The target was a putative 3-methyladenine DNA glycosylase from Actinomycetes. The site lay across helices, strands and loops, mixing positively charged arginines with aromatic side chains and a methionine.

Target sequence: MDRELFLSPALEVAPRLLGATLSVTGDDGLGSAGTVAIRITEVEAYHGVGTPGPYDPGSHSKDRRTERNASMFGPPGHAYVYFSYGMHFALNMVCSPEGTASGVLIRAGEVVEGGEIAQRRRSAKRGGATVPQHMLARGPGNVAAALGIARETHDGLDLFEAPFAVARDGAVSGRITSGPRVGVAGEAGGPAFPWRFWLADEPSVSAFRPGRGAPKPPRRERSPR

Starting 82-residue minibinder: MDELYKELGFKSKEEREKFKKRVRKFYKEKKLKLNEEKMELIEKHLVIWPQLEEDEIEEYAKKIFGLTLDTFKEIIEIRKES

Here is the predicted structure of the unmutated complex.
Amino acid sequence: MDRELFLSPALEVAPRLLGATLSVTGDDGLGSAGTVAIRITEVEAYHGVGTPGPYDPGSHSKDRRTERNASMFGPPGHAYVYFSYGMHFALNMVCSPEGTASGVLIRAGEVVEGGEIAQRRRSAKRGGATVPQHMLARGPGNVAAALGIARETHDGLDLFEAPFAVARDGAVSGRITSGPRVGVAGEAGGPAFPWRFWLADEPSVSAFRPGRGAPKPPRRERSPR
Amino acid sequence: MDELYKELGFKSKEEREKFKKRVRKFYKEKKLKLNEEKMELIEKHLVIWPQLEEDEIEEYAKKIFGLTLDTFKEIIEIRKES
């Protein structure tokens, strides 16, 4: 996978990330050290200030650069790690030339390496309960937890250098599907913004849930997942 | 501050206050303690609820509020009605 892919806007990059392997190597300080890798199965594109195309009211950087979202304006092919409301981290891959804000949220993946490490991390947050394999990195907070990602340690880092690695072994396997983004409020979460991409029939793909006030797609176009 | 209700996704100041009253009533009926910090978290974080997997929601409900998933979902239903 070429770094130059990330010079494109997030909407162009997102579907091309499906089936790629993302790995993180490190010691989380909690006894879970090593590499965890996921095959990416679900992503969402977000466009901010300076990005060509329609205005995205669902983007964290829709209006301006702030200290919180500064990494999204950084060099392409770098991580933007967000801490959502004191609850969980979310991993984004920065797209577009530096100074322009667009990014791809990694919503879900299948753990393909380091499953024991991912299980230990996920189980610890659930009182020791075993998490089914296909759910280890299903959901944006779960992706970050399985990979051992935190804002303090991973925000702004180069995705093509340790502790990260991004690779694709060949053509994507499976059918690429698109639709509204999960839980995004208003028009940005409706059919006018089909900026979520996923591999059909993959059990690691997260559940769709409409955002507050989002218009519904026509029934025949609704995804069961 | 006259426009905070918009940032929180309410149609009006009146709808925001109606929601807050319903949440306070819910907590009283459950014999749970609610402070203003938790009320603010309820107002802000229920905007992101639809973006999350159910196990992420459960972890959030336990960590931030000390609530079971089922009890937290009742608060979510109050928000949907506002």
């Amino acid at each position: 996978m070429d770094r130059e892919l990330f010079l494109s806007p997030a909407l162009e990059v997102a579907p091309r990330l499906l089936g790629a392997t993302l790995s993180v190597t490190g010691d989380d300080g909690l006894g879970s050290a090593g590499t965890v890798a996921i095959r990416i199965t679900e992503v969402e594109a977000y466009h901010g200030v300076g990005t060509p195309g329609p205005y995205d009211p669902g983007s964290h950087s829709k209006d301006r650069r702030t200290e919180r979202n500064a990494s999204m304006f950084g060099p392409p092919g770098h991580a933007y790690v967000y801490f959502s409301y004191g609850m969980h981290f979310a991993l984004n891959m920065v797209c577009s030339p530096e100074g322009t804000a667009s990014g791809v949220l990694i919503r879900a993946g299948e753990v393909v390496e380091g499953g024991e490490i991912a299980q230990r991390r996920r189980s610890a947050k659930r009182g020791g309960a075993t998490v089914p394999q296909h759910m280890l990195a299903r959901g944006p907070g779960n992706v970050a937890a399985a990979l051992g990602i935190a804002r303090e340690t991973h925000d702004g880092l180069d995705l093509f250098e340790a502790p990260f690695a991004v690779a694709r072994d060949g053509a994507v396997s499976g059918r690429i599907t698109s639709g509204p983004r999960v839980g995004v409020a208003g028009e940005a979460g409706g059919p006018a913004f089909p900026w979520r991409f996923w591999l059909a029939d993959e059990p690691s793909v997260s559940a769709f849930r409409p955002g507050r006030g989002a218009p519904k797609p026509p029934r025949r176009e609704r995804s069961p997942r | 501050m006259d426009e905070l209700y918009k940032e929180l996704g309410f149609k009006s100041k009146e709808e925001r206050e109606k929601f807050k009253k319903r949440v306070r009533k819910f907590y009283k009926e459950k014999k749970l303690k609610l402070n203003e910090e938790k009320m603010e978290l309820i107002e802000k974080h229920l905007v992101i609820w639809p973006q999350l997997e159910e196990d992420e929601i459960e972890e959030y409900a336990k960590k931030i509020f000390g609530l079971t998933l089922d009890t937290f979902k009742e608060i979510i239903e109050i928000r949907k009605e506002s």

All structures were computed, and each reported effect rested on a prediction of interface quality rather than a measurement. Each variant was made from, and compared with, the incumbent, the best design up to that point.

## Variant 1: positions 52 and 59

Substituting L to E at position 52 and E to Y at position 59 was predicted to impair binding severely. Binder L52 had rested against target M87 and H88, while binder E59 formed salt bridges with target R122 and R126. The variant could not be placed reliably, but putting charge into a hydrophobic contact and removing it beside arginines could both be costly.

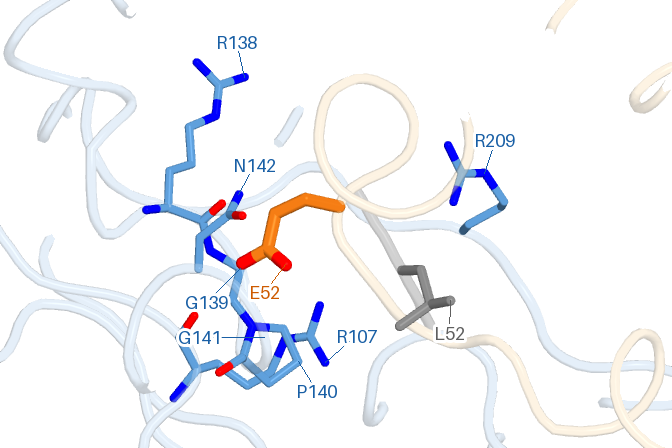
L to E at position 52, laid onto the earlier pose near target R107, P140 and R209, with the old side chain gray, the new orange and target residues blue. Throughout, dashed lines are the polar contacts of just the one model drawn; the text counts only contacts that most of the models share.

## Variant 2: positions 45, 49 and 56

With H to Y at position 45, W to Q at position 49 and E to S at position 56, the modelled interface deteriorated sharply. Binder H45 and W49 had contacted target Y85 and R209, respectively, and binder E56 had hydrogen-bonded to the backbone of target G141 and N142. Serine may be too short to reach, though no trustworthy pose emerged to show it.

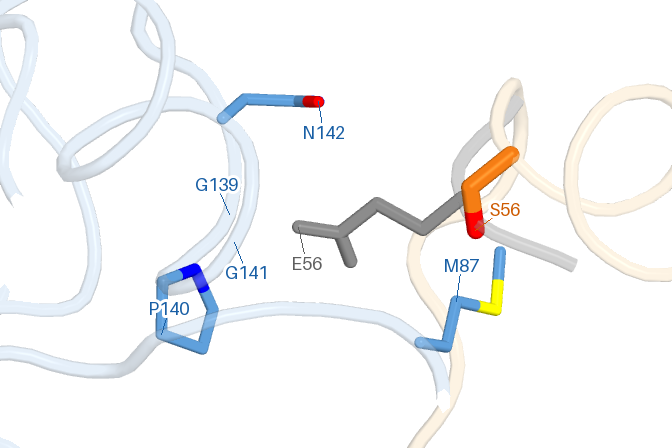
E to S at position 56, with target M87, G141 and N142.

## Variant 3: positions 53, 56 and 60

Predicted affinity was far lower after E to H at position 53, E to L at position 56 and Y to L at position 60. Binder E53 had formed a salt bridge with target R138 and a hydrogen bond to the target's A207 backbone; binder Y60 had leaned on target M87. The new placement was uncertain, but losing both carboxylates plausibly removed polar anchors.

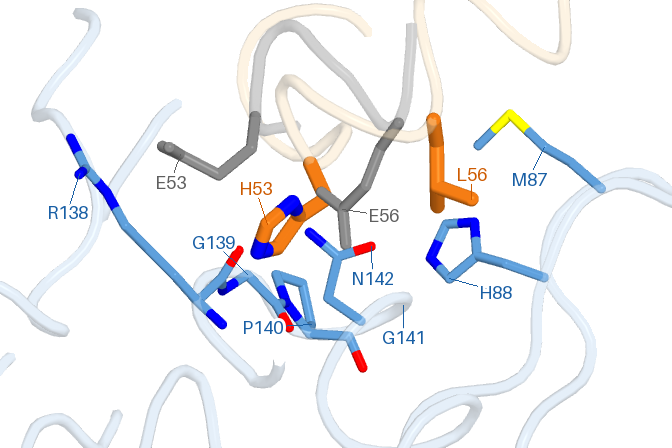
E to H at position 53 and E to L at position 56, overlaid on the earlier pose near target R138 and N142.

## Variant 4: positions 53 and 56

Pairing E to R at position 53 with E to S at position 56 had a strongly negative predicted effect. No dependable pose remained. An arginine might repel target R138 where glutamate had attracted it, though the shortened side chain at binder position 56 was also suspect.

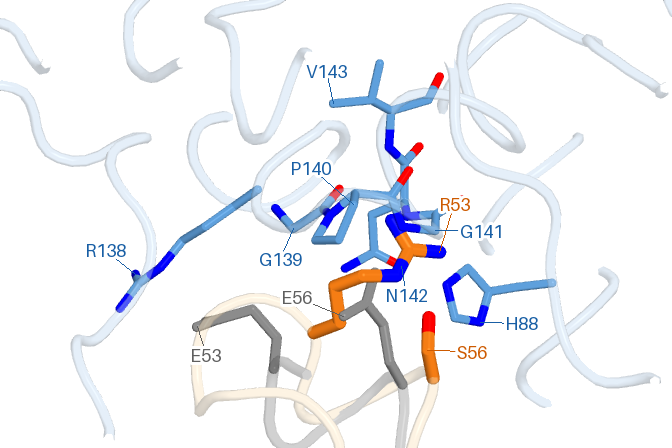
E to R at position 53 and E to S at position 56, overlaid on the earlier pose near target R138 and G141.

## Variant 5: positions 9 and 59

The modelled interface deteriorated with G to Y at position 9 and E to A at position 59. Binder Y9 added packing against target A185, G186 and R212, but alanine gave up the salt bridges to target R122 and R126. The binder also shifted, separating its E53 from target R138. Lost charge pairing probably outweighed the new packing.

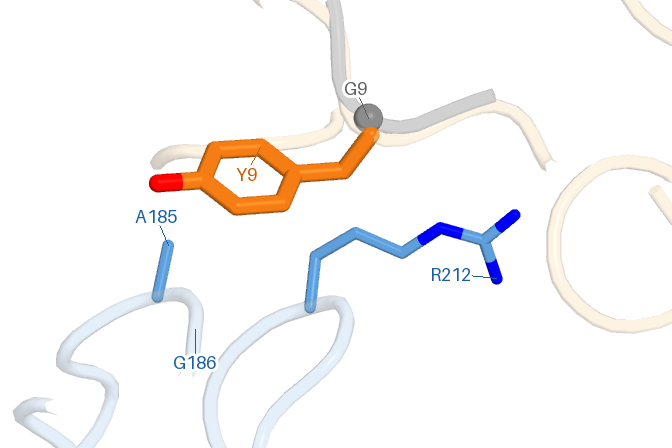
G to Y at position 9 near target A185, G186 and R212, with the old binder laid onto the new pose.

## Variant 6: positions 53 and 56

Together, E to I at position 53 and E to V at position 56 were predicted to destabilize the complex greatly. The binder's placement was unresolved. These branched hydrocarbons cannot reproduce glutamate's salt bridge to target R138 or its hydrogen bonds to the target backbone, a likely reason.

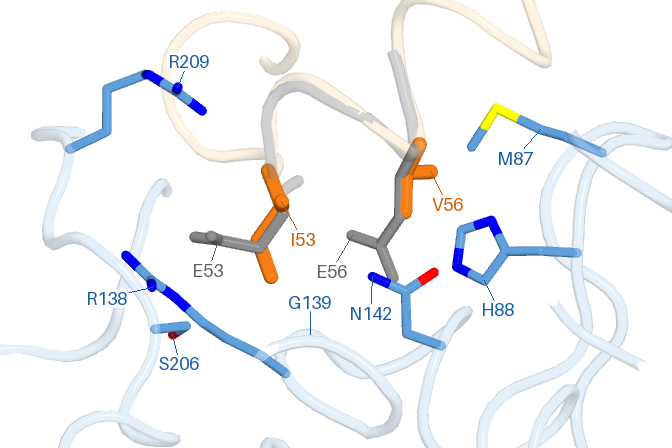
E to V at position 56 and E to I at position 53, overlaid on the earlier pose near target R138 and N142.

## Variant 7: positions 48 and 54

Predicted affinity was higher with I to V at position 48 and E to D at position 54, and this became the incumbent. Binder V48 still touched target Y85. Binder E54 had only grazed target R209, whereas the shorter D54 formed a salt bridge with it. Better placement of the same charge may explain the gain, although neither substitution was tried alone.

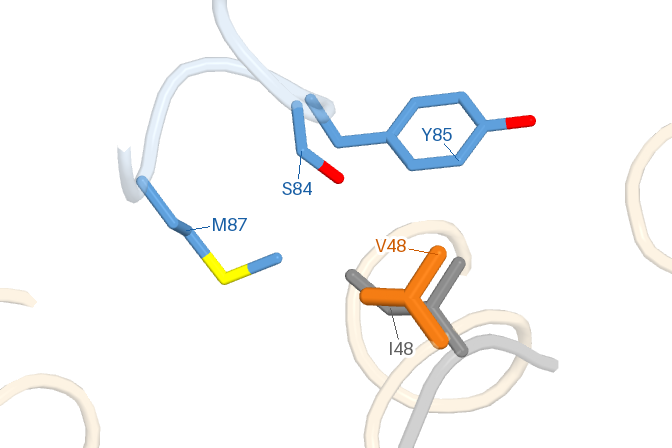
I to V at position 48, with target S84, Y85 and M87.

## Variant 8: positions 52 and 57

Substituting L to M at position 52 and I to L at position 57 was predicted to impair binding greatly. Binder residue 52 exchanged its packing on target H88 for Y85, residue 57 lost a marginal contact with target R209, and binder I64 left target M87. Flexible methionine may have fitted less well, but these modest changes hardly explained so large an effect.

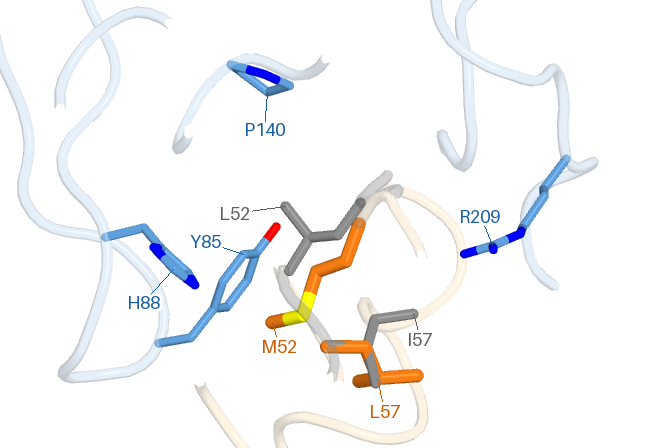
L to M at position 52 and I to L at position 57, with target Y85, H88 and R209.

## Variant 9: positions 44 and 51

For K to R at position 44 with Q to I at position 51, the predicted effect was negative. Both binder positions kept their target partners: Y85 for the first, R107 and G183 for the second. Binder W49 lost a backbone hydrogen bond to target R209, but the contacts offered no clear explanation.

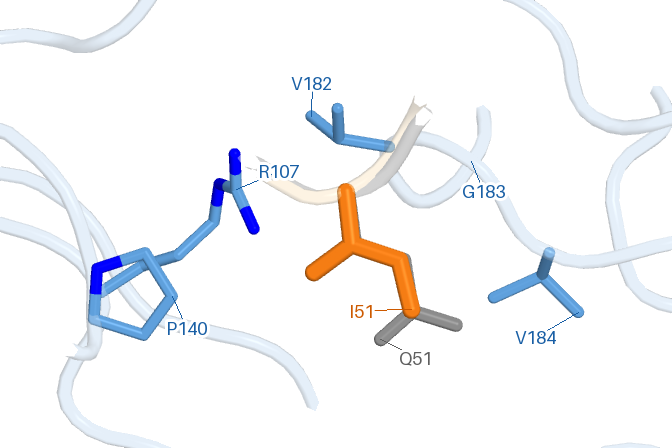
Q to I at position 51, with target R107, V182 and G183.

## Variant 10: positions 52, 60 and 79

Combining L to S at position 52, Y to V at position 60 and R to E at position 79 left predicted affinity far lower. Binder E79 replaced a like-charge encounter with a salt bridge to target R212, and binder S52 hydrogen-bonded to target H88. However, neither S52 nor V60 retained the packing against that histidine, suggesting that new polar bonds could not compensate for lost bulk.

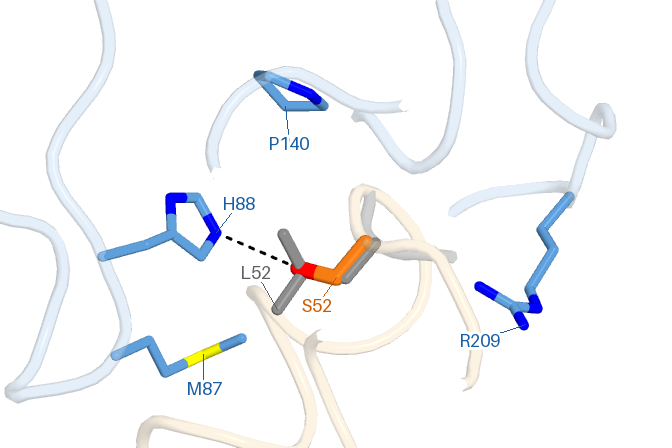
L to S at position 52, with target M87, H88 and R209.

## Variant 11: positions 50 and 64

With P to A at position 50 and I to L at position 64, the modelled interface improved, and both substitutions were carried forward. Binder A50 made a backbone hydrogen bond to target R209 as binder W49 lost its own. Binder L64 stayed against target M87, and binder D55 reached target M135. Removing proline's rigid ring may have let the backbone settle, though leucine could also have contributed.

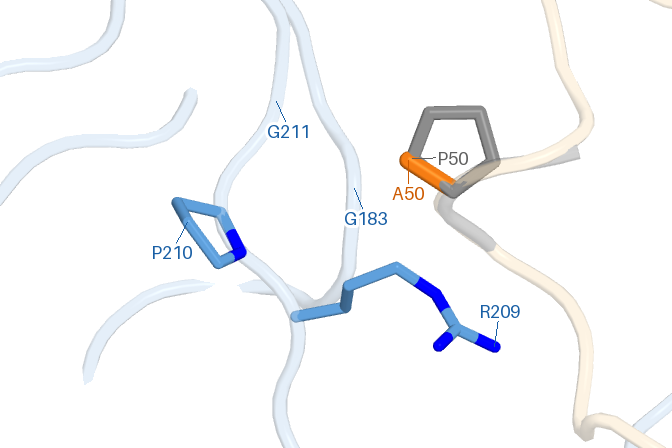
P to A at position 50, with target G183, R209 and P210.

## Variant 12: positions 44, 51 and 53

Introducing K to N at position 44, Q to D at position 51 and E to D at position 53 was predicted to destabilize the complex severely. The old residues had contacted target Y85, G183 and R138, respectively; their replacements could not be located with confidence. Aspartate kept the charge at binder position 53 but perhaps lacked the reach, although the other substitutions clouded that reading.

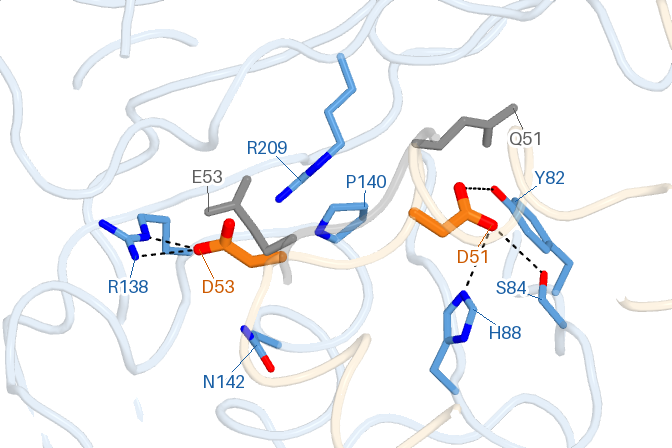
Q to D at position 51 and E to D at position 53, with target H88, R138 and R209.

## Variant 13: positions 7, 52 and 79

The substitutions E to D at position 7, L to F at position 52 and R to Y at position 79 were predicted to improve binding, giving a new incumbent. Binder F52 kept target H88 and added P140, consistent with a broad ring filling the space better. Binder Y79 lay against target R212 without the former like charge and gained a backbone hydrogen bond to it. Either could have helped; binder residue 7 had no persistent contact before or after.

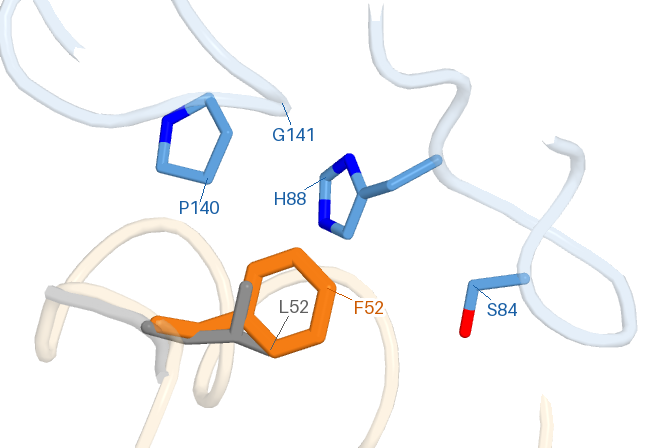
L to F at position 52, with target S84, H88 and P140.

## Variant 14: positions 41, 49 and 53

After L to I at position 41, W to Y at position 49 and E to W at position 53, the modelled interface deteriorated greatly. Binder W53 packed broadly but lacked glutamate's bonds to target R138 and A207. Binder Y49 gained a hydrogen bond to target R209, yet the pose moved, and binder residues 41 and 45 left target Y85. Extra surface apparently could not replace the lost polar bonds.

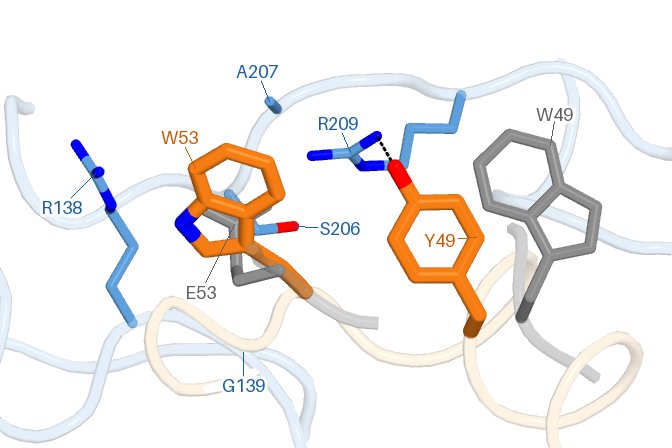
E to W at position 53 and W to Y at position 49, with target R138, A207 and R209.

## Variant 15: positions 44 and 53

The predicted effect of K to W at position 44 and E to L at position 53 was strongly negative. Binder W44 still met target Y85. Binder L53 touched target R138 but could neither pair with its charge nor hydrogen-bond to target A207, and binder E59 lost its salt bridge to target R122. The missing carboxylate was again a likely cause.

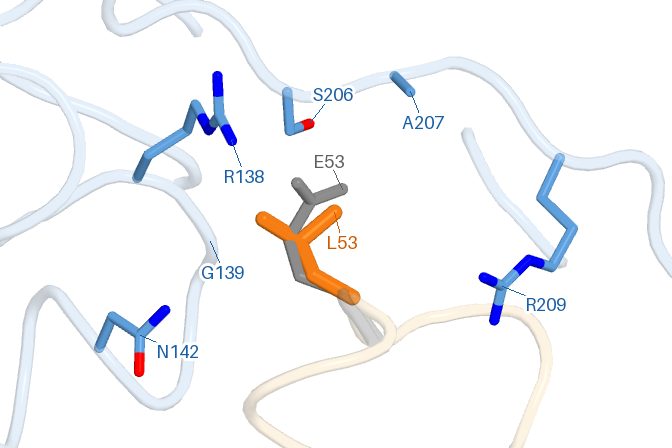
E to L at position 53, with target R138, S206 and A207.

## What the predictions favored

Variant 13 was the best overall, with far higher predicted affinity than the start. It carried D7, V48, A50, F52, D54, L64 and Y79.

Final sequence: MDELYKDLGFKSKEEREKFKKRVRKFYKEKKLKLNEEKMELIEKHLVVWAQFEDDEIEEYAKKLFGLTLDTFKEIIEIYKES

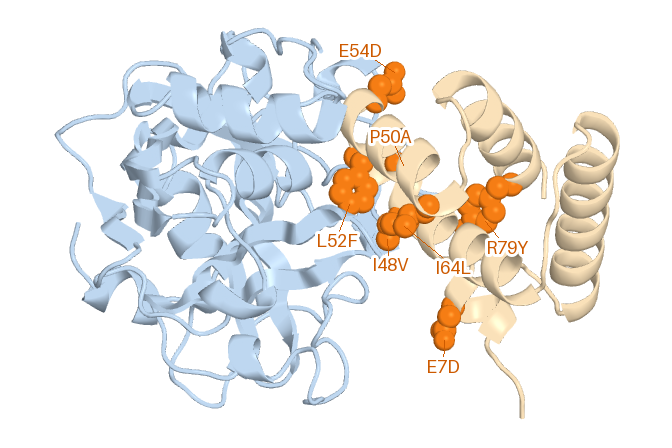
The final complex, with the target pale blue, the binder pale orange and side chains that differ from the start as orange spheres.

The predictions favored an acidic stretch running into the binder's fourth helix. Binder E53 paired with target R138, binder D54 with target R209, and binder D55, E58 and E59 with the target's R122 and R126 patch. Binder E56 hydrogen-bonded to the target backbone at G141 and N142. Length seemed to matter alongside charge, with glutamate favored at 53 and aspartate at 54.

Around those charges, the models favored close packing: an aromatic ring at binder position 52 against target H88 and P140, bulky binder Y60 and L64 against target M87, and binder K44 and H45 against target Y85. The binder's aromatic W49 and small A50 met target R209, while its neutral Y79 suited target R212.

Since substitutions always came in groups, these individual preferences remained inferences. Still, the predictions argued against replacing the binder's glutamates at 53, 56 or 59, putting a charged, small or flexible side chain at 52, or shrinking Y60.